Target, an S100 protein: MASQLESAMESLIRVFHNYSCQEGDKYKLSNVELKSLLQNELGDFLGSKDPLLVEKIMNDLDKDHDGEVDFKEFVILVATLTVACNDSNMLCRGIGEGM

Starting design, an 83-residue minibinder: NLFWDSLSPRERRLLRAEFSPEERRRYFGNIMDVAQMYRQMLNFHRRFRRRNPGASFSDTVMALLDFGRIYMRAMAAQRAALQ

Co-folded model of the target and the binder:
């Protein structure tokens, strides 16, 4: 029986791959793919905190790369959000309650 | 961090079997560095909060993202120097 952590890992890989496979390098996210991922998967949550946050993240990640993000950089982003959520809200997934 | 430590031997075998060596290198090549970065990010986060108690969620996210990127660049540079 898969643990919750195992399921979360599989979900992270699946989500990344679903967006990275659409065009270009299938193992990296283009700017378009990354923005879509953030908006579709995290848009309600991020927008509830700061309506400009997705744009801020996009601008920051674009500074050091030609706009492509590998899985390692995606995991860094997820870790960042997890740490930030743990501080401001005890139940990150409960924010917005599925609104 | 330690999502690797929570994987069973069976699950590790499944992940290896589902991905080519190239895919494993692309997805998991520096995963131990990421786990170490996460631990240091928690320490940085505590210091950041202490020094900036009024920081917004967005300010915190951007600071942590900068930390993660800088840390991973330093680890990559250290690894290259050992080769």
């Amino acid at each position: 029986m898969a643990s919750q952590l195992e399921s979360a890992m599989e979900s992270l890989i699946r989500v990344f791959h679903n967006y990275s496979c659409q065009e270009g390098d299938k193992y990296k996210l283009s700017n378009v793919e990354l923005k879509s991922l953030l908006q579709n998967e995290l848009g309600d949550f991020l927008g509830s905190k700061d309506p400009l946050l997705v744009e801020k993240i996009m601008n920051d990640l674009d500074k050091d790369h030609d706009g492509e993000v590998d899985f390692k950089e995606f995991v860094i982003l997820v870790a960042t959000l997890t740490v930030a959520c743990n501080d401001s809200n005890m139940l990150c997934r409960g924010i917005g309650e599925g609104m | 961090n330690l999502f690797w430590d929570s994987l069973s031997p069976r699950e590790r075998r499944l992940l290896r079997a589902e991905f080519s060596p190239e895919e494993r290198r692309r997805y998991f090549g520096n995963i131990m560095d990421v786990a170490q970065m996460y631990r240091q990010m928690l320490n940085f986060h505590r210091r950041f909060r202490r020094r900036n108690p009024g920081a917004s969620f967005s300010d915190t996210v951007m600071a942590l993202l900068d930390f993660g990127r800088i840390y991973m660049r330093a680890m990559a540079a250290q690894r290259a120097a050992l080769q």

The site is mostly helical. Target Ile13, His17 and Phe71 mark one end, a largely hydrophobic stretch runs from Val75 to Cys85, and charged residues such as Asp60, Asp64 and Lys72 lie alongside. The binder meets it mainly with helices 2 and 3.

All structures and changes in binding described here are computed predictions, not measurements. Each mutant is made from the running best, initially the starting design, and compared with it.

## Mutant 1: Val61Ser

Problem: For binding to the target, is Val61Ser an upgrade or a downgrade?

Solution: A predicted downgrade, so the starting design stays. Binder Val61, in helix 3, rests against target Leu81, whereas the serine mutant cannot be placed reliably. A small polar side chain probably makes a poor partner for leucine.

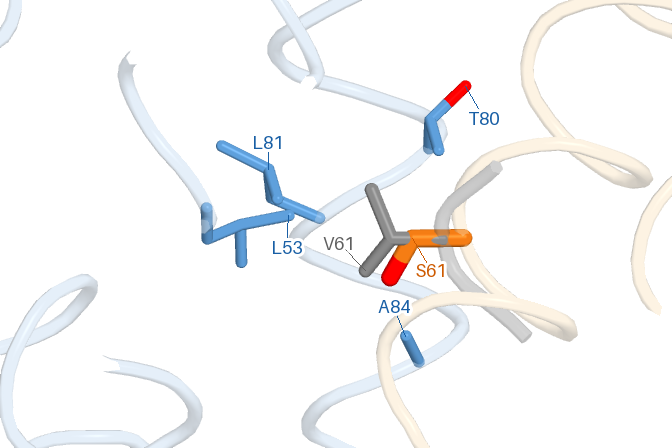
Val61Ser near target Leu53, Thr80, Leu81 and Ala84, with the old side chain gray, the new one orange and target residues blue. Only one of the repeated predictions is pictured each time, with dashes for its possible hydrogen bonds; the text follows the consensus of the predictions, so the two can differ.

## Mutant 2: His45Lys

Problem: Does His45Lys make this a better binder?

Solution: Yes, it is predicted to, and this becomes the running best. In helix 2, histidine touches target Val83 and hydrogen-bonds to Asp87. Lysine keeps the Val83 contact and bonds to that residue's backbone instead. The binder also shifts, gaining contacts with target Met9 and His17 while losing others, so the benefit may not be purely local.

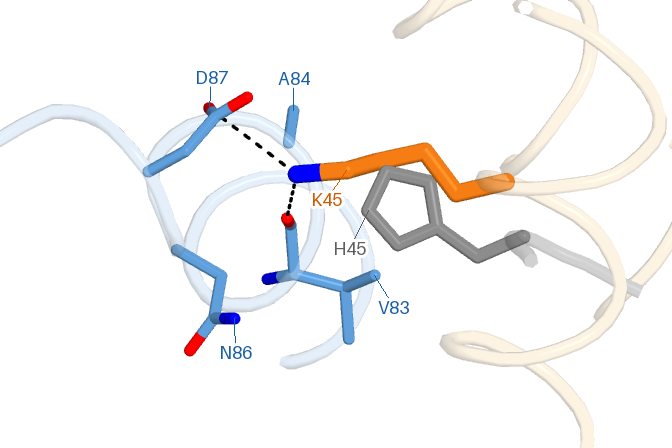
His45Lys beside target Val83, Ala84, Asn86 and Asp87.

## Mutant 3: Leu64Trp

Problem: How does Leu64Trp affect the bound state?

Solution: The modelled bound state is greatly destabilised, and the edit is dropped. Binder Leu64, in helix 3, fits against target Thr80, Val83 and Ala84. With tryptophan no dependable arrangement emerges, suggesting that its double ring is too large for the space.

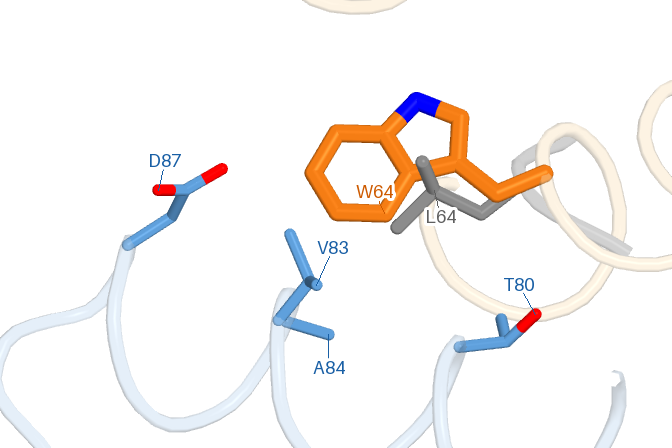
Leu64Trp with target Thr80, Val83, Ala84 and Asp87.

## Mutant 4: Phe3Trp

Problem: Is Phe3Trp a step up or down for binding?

Solution: Neither; the prediction is a sideways move, and Phe3 stays. This binder loop residue has no steady partner. Tryptophan reaches target Arg14, but binder Tyr27 loses its packing against target His17, and the two changes may offset each other.

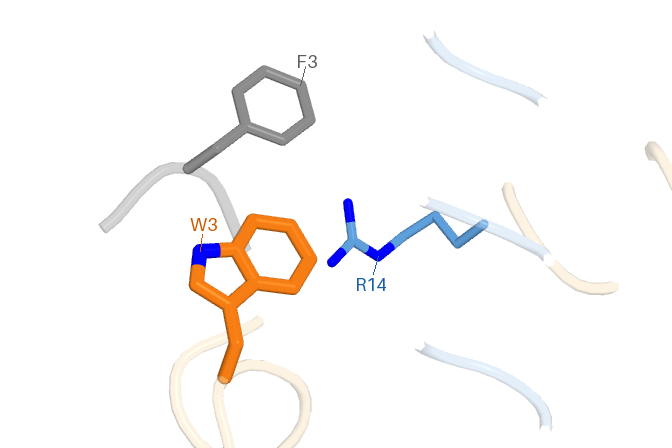
Phe3Trp near target Arg14, with the old binder laid onto the new pose.

## Mutant 5: Leu42Arg and Met72Ile

Problem: Do Leu42Arg and Met72Ile together improve the binder?

Solution: No, predicted binding is far worse, and neither is kept. Binder Leu42 touches target Val83 and Asn86, while binder Met72 touches target Lys72 and Ile76. The mutant has no trustworthy placement. Either a charge beside valine or a shorter, branched replacement for methionine could be responsible.

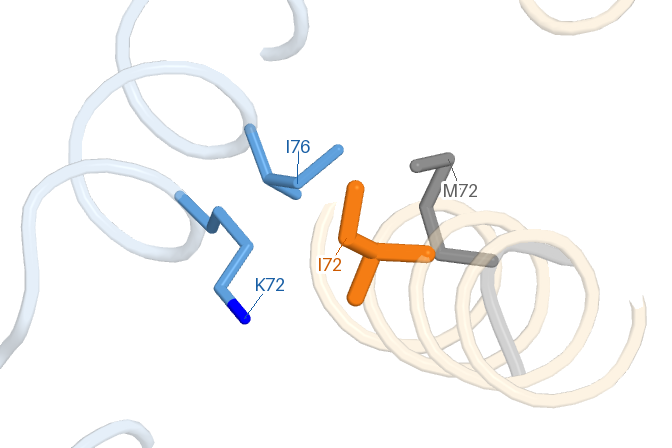
Met72Ile beside target Lys72 and Ile76.

## Mutant 6: Asp66Arg

Problem: What does Asp66Arg do to the bound state?

Solution: It is predicted to stabilise it, and the edit is carried forward. Neither side chain at this helix 3 position holds a steady contact, though binder Ile31 gains one with target Val75. Charge is a plausible explanation: in the starting design Asp66 lies near target Asp60, and arginine should suit that acidic neighbourhood better.

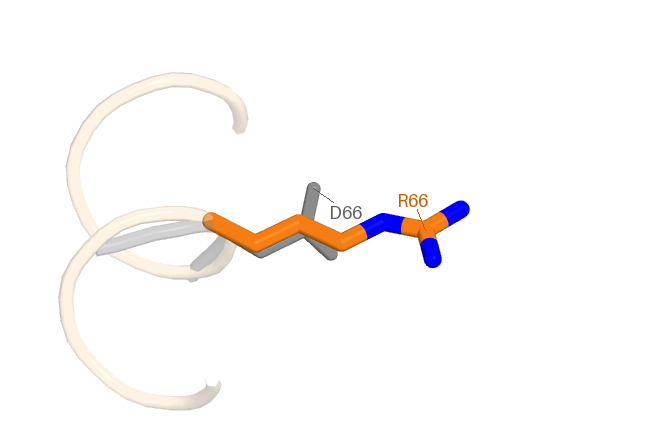
Asp66Arg, with no target residue close enough to be drawn.

## Mutant 7: Glu23Val, Tyr27Thr and Lys45Arg

Problem: Is combining Glu23Val, Tyr27Thr and Lys45Arg an upgrade or a downgrade?

Solution: A computed downgrade, so all three are discarded. Binder Glu23 hydrogen-bonds to target Tyr27, and the binder's own Tyr27 meets target Ile13, His17 and Phe71. Their shorter replacements reach nothing consistently. Arg45 gains a salt bridge to target Asp87 but loses backbone bonds to Ala84 and Asn86, and the binder shifts. No single edit can be blamed.

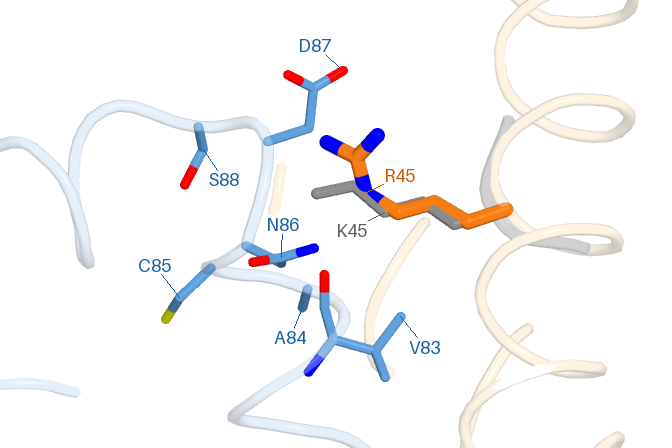
Lys45Arg along target residues Val83 to Ser88.

## Mutant 8: Phe28Asp, Leu64Trp and Gly68Tyr

Problem: Do Phe28Asp, Leu64Trp and Gly68Tyr make a better binder?

Solution: No, a far worse one is predicted, and the running best stands. Binder Phe28 lies against target Met9 and Ile13, and binder Gly68 grazes target Ile76; the mutant's contacts are uncertain. Leu64Trp is already very damaging alone, so this says little about the other two edits.

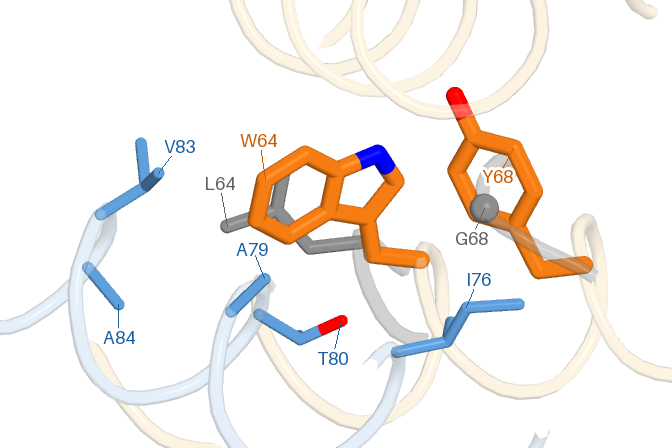
Leu64Trp and Gly68Tyr with target Ile76, Ala79, Thr80, Val83 and Ala84.

## Mutant 9: Tyr27Phe and Lys45Tyr

Problem: How would you characterise the impact of Tyr27Phe with Lys45Tyr?

Solution: The computed bound state is strongly destabilised, and both are rejected. The edits remove the hydroxyl available to target His17 and the amine that bonds to the target backbone at Val83, Ala84 and Asn86. No reliable complex results, and this pair alone cannot show which loss matters.

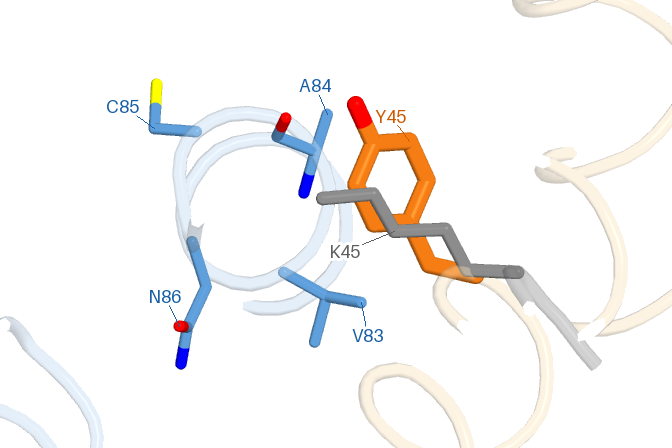
Lys45Tyr near target Val83 to Asn86, with the mutant laid onto the earlier design's pose.

## Mutant 10: Tyr27Phe

Problem: Is Tyr27Phe alone an upgrade or a downgrade?

Solution: A large predicted downgrade, so tyrosine stays. Phenylalanine still touches target Phe71 but loses Ile13 and His17, including the hydrogen bond. Binder Glu23 and Phe28 lose interactions too. The hydroxyl probably helps position this end of helix 2, and its removal could suffice to explain the previous mutant.

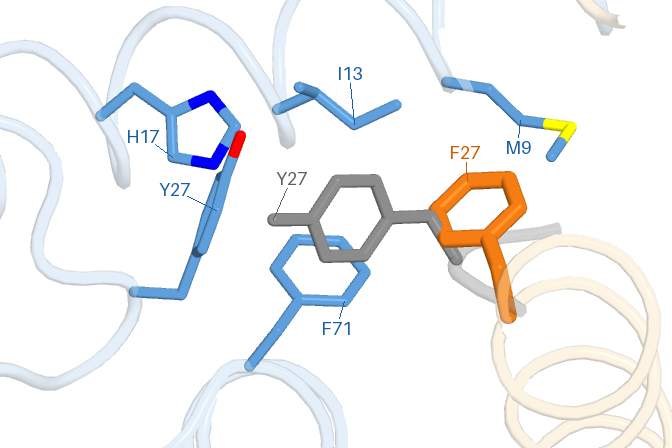
Binder edit Tyr27Phe among target Met9, Ile13, His17, Tyr27 and Phe71.

## Mutant 11: Phe19Tyr

Problem: Does Phe19Tyr make this a better binder?

Solution: No, a worse one by prediction, and the running best is unchanged. This loop ring moves from target His17 to Ile13. Elsewhere, packing against target Val75 and Ala84 is reduced, and binder Glu11 approaches the like-charged target Glu6. These indirect changes may matter more than the hydroxyl itself.

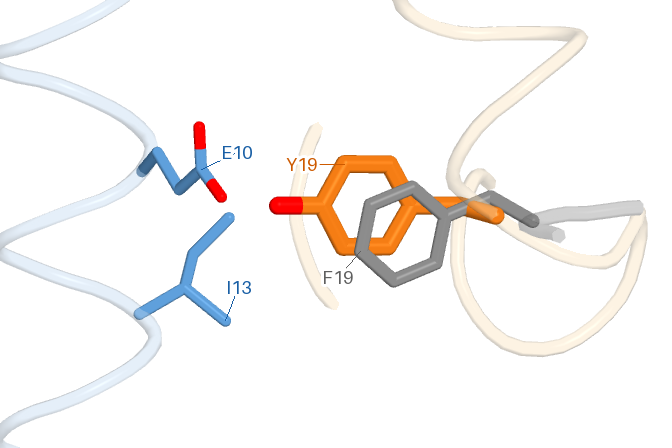
Phe19Tyr near target Glu10 and Ile13, with the old binder laid onto the new pose.

## Mutant 12: Arg26Tyr, Leu42Arg and Lys45His

Problem: How do Arg26Tyr, Leu42Arg and Lys45His affect the bound state?

Solution: Its predicted stability is about the same, and none is kept. Tyr26 finds target Phe71, where arginine has no steady partner. Arg42 and His45 still touch target Val83, but lysine's backbone bonds disappear. Gains may balance losses, and arginine at position 42 appears tolerable in this company.

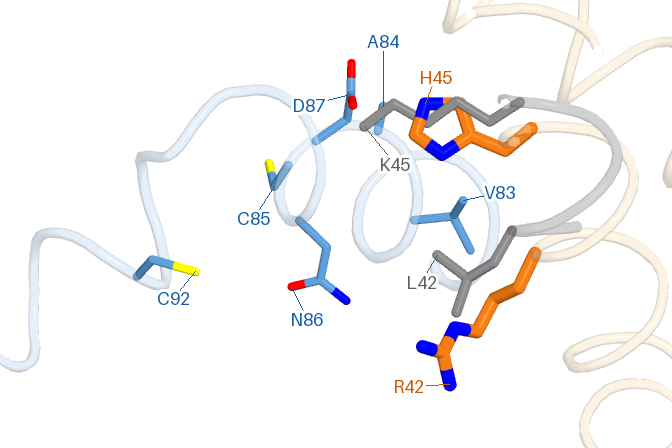
Lys45His and Leu42Arg near target Val83 to Asp87 and Cys92.

## Mutant 13: Phe19Tyr, Asn30Ala and Ala76Glu

Problem: Are Phe19Tyr, Asn30Ala and Ala76Glu together a step up or down?

Solution: A predicted step up, and all three enter the running best. Glu76, in helix 3, forms a salt bridge to target Lys72 that alanine cannot. Ala30 keeps asparagine's contacts with target Phe71 and Lys72, and Tyr19 again moves from target His17 to Ile13. Since Phe19Tyr alone is unfavourable, the salt bridge is a plausible contributor, though no mutant isolates it.

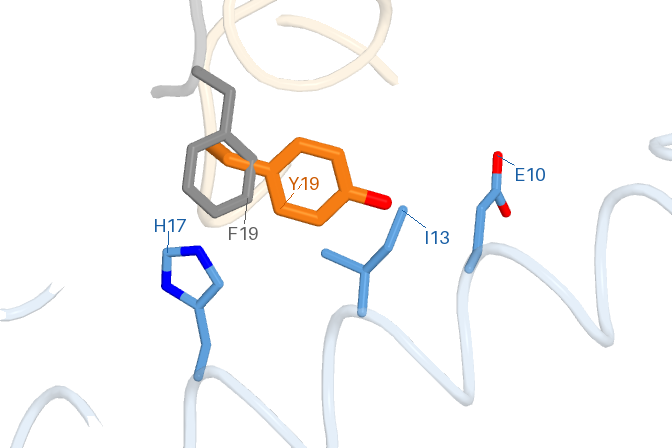
Phe19Tyr with target Glu10, Ile13 and His17.

## Mutant 14: Glu23Asp and Arg69Met

Problem: Do Glu23Asp and Arg69Met improve the binder?

Solution: Yes, modelled binding improves, and both are carried forward. Asp23 preserves the hydrogen bond and packing with target Tyr27. Binder position 69 gives up salt bridges to target Asp60 and Asp64 and contact with Leu61, settling against Glu73 and Ile76. Nonpolar packing may outweigh those ion pairs, but the two edits are not tested separately.

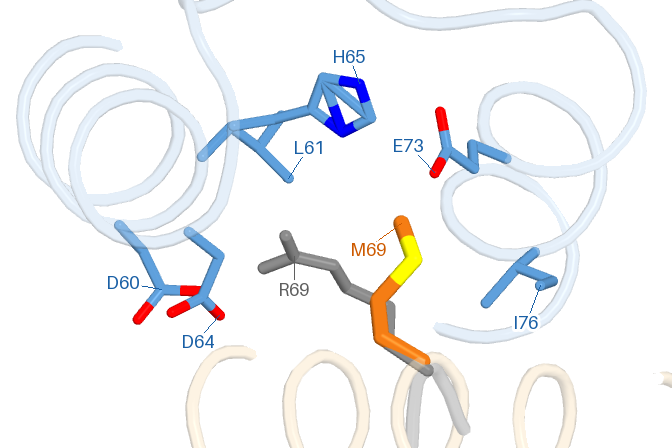
Arg69Met among target Asp60, Leu61, Asp64, Glu73 and Ile76.

## Mutant 15: Leu65Phe

Problem: What is the impact of Leu65Phe on the bound state?

Solution: It is essentially unaltered in predicted stability, so Leu65 stays. Leucine touches target Leu77, and phenylalanine adds Leu61, Ile76 and Thr80. However, binder Phe57 and Leu64 lose some packing, so the larger ring may gain contact at the expense of its helix 3 neighbours.

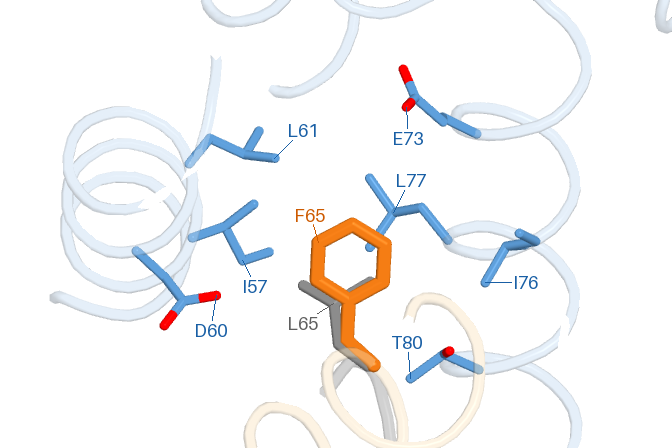
Leu65Phe among target Leu61, Ile76, Leu77 and Thr80.

## Mutant 16: Asp23Glu, Phe57Val and Met62Tyr

Problem: Is combining Asp23Glu, Phe57Val and Met62Tyr an upgrade or a downgrade?

Solution: A predicted downgrade, and none is retained. Binder Phe57 nestles among target Phe45, Lys49, Leu53, Ala84 and Cys85, a pocket that valine only brushes. Tyr62 loses target Lys56 and Ile57 but hydrogen-bonds to Asp64, while Glu23 keeps its partner. Lost helix 3 packing is a likely cause, though it cannot be assigned to one edit.

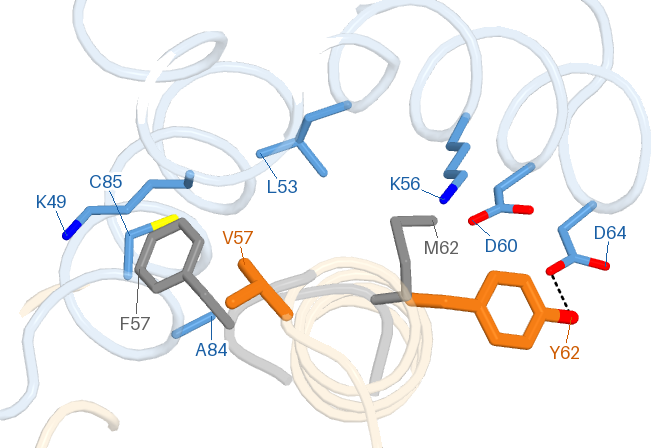
Phe57Val and Met62Tyr with target Lys49, Leu53, Lys56, Asp60, Asp64 and Cys85.

## Mutant 17: Phe28Val

Problem: Does Phe28Val make this a better binder?

Solution: No, it is predicted to be much the same, and Phe28 stays. The helix 2 ring covers target Met9, Glu10 and Ile13, whereas valine scarcely reaches Ile13. The contacts do not explain why that loss costs so little.

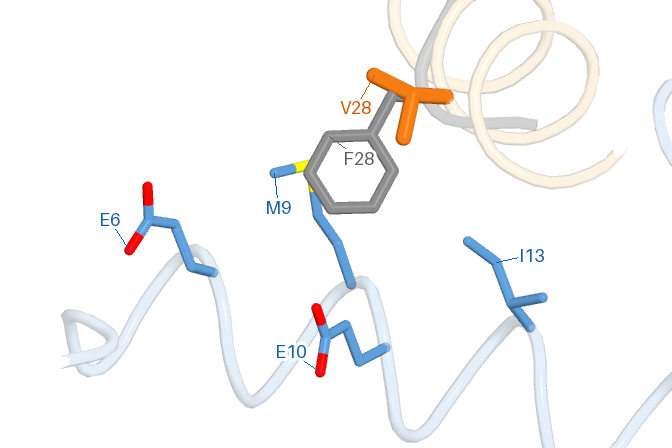
Phe28Val near target Glu6, Met9, Glu10 and Ile13.

## What the target wants

The overall best is mutant 14, predicted to bind far better than the start. It carries Phe19Tyr, Glu23Asp, Asn30Ala, His45Lys, Asp66Arg, Arg69Met and Ala76Glu.

Its sequence: NLFWDSLSPRERRLLRAEYSPEDRRRYFGAIMDVAQMYRQMLNFKRRFRRRNPGASFSDTVMALLRFGMIYMRAMEAQRAALQ

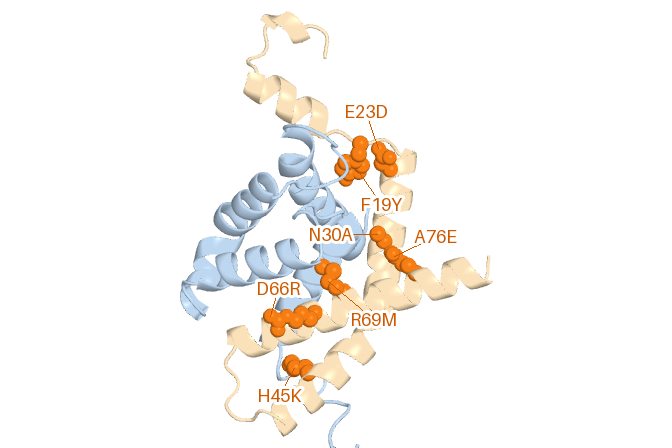
The final complex, with the target pale blue, the binder pale orange and side chains that differ from the start as orange spheres.

The predictions favour a closely fitted hydrophobic face on binder helix 3: a large ring at 57, valine at 61 against target Leu81, and leucine at 64 against target Thr80, Val83 and Ala84. Methionines at binder positions 62, 69 and 72 extend that face. On helix 2, they favour tyrosine at 27, hydrogen-bonded to target His17, and lysine at 45, reaching the target backbone around Val83.

Around this core, they favour complementary charge: in the final model, binder Arg66 pairs with target Asp60, and binder Glu76 with target Lys72. Binder positions 3, 28 and 65 tolerate the hydrophobic swaps tried, without gain. The clearest things to avoid, by these predictions, are a small polar residue at 61, a bulky ring at 64 and removal of the hydroxyl at 27.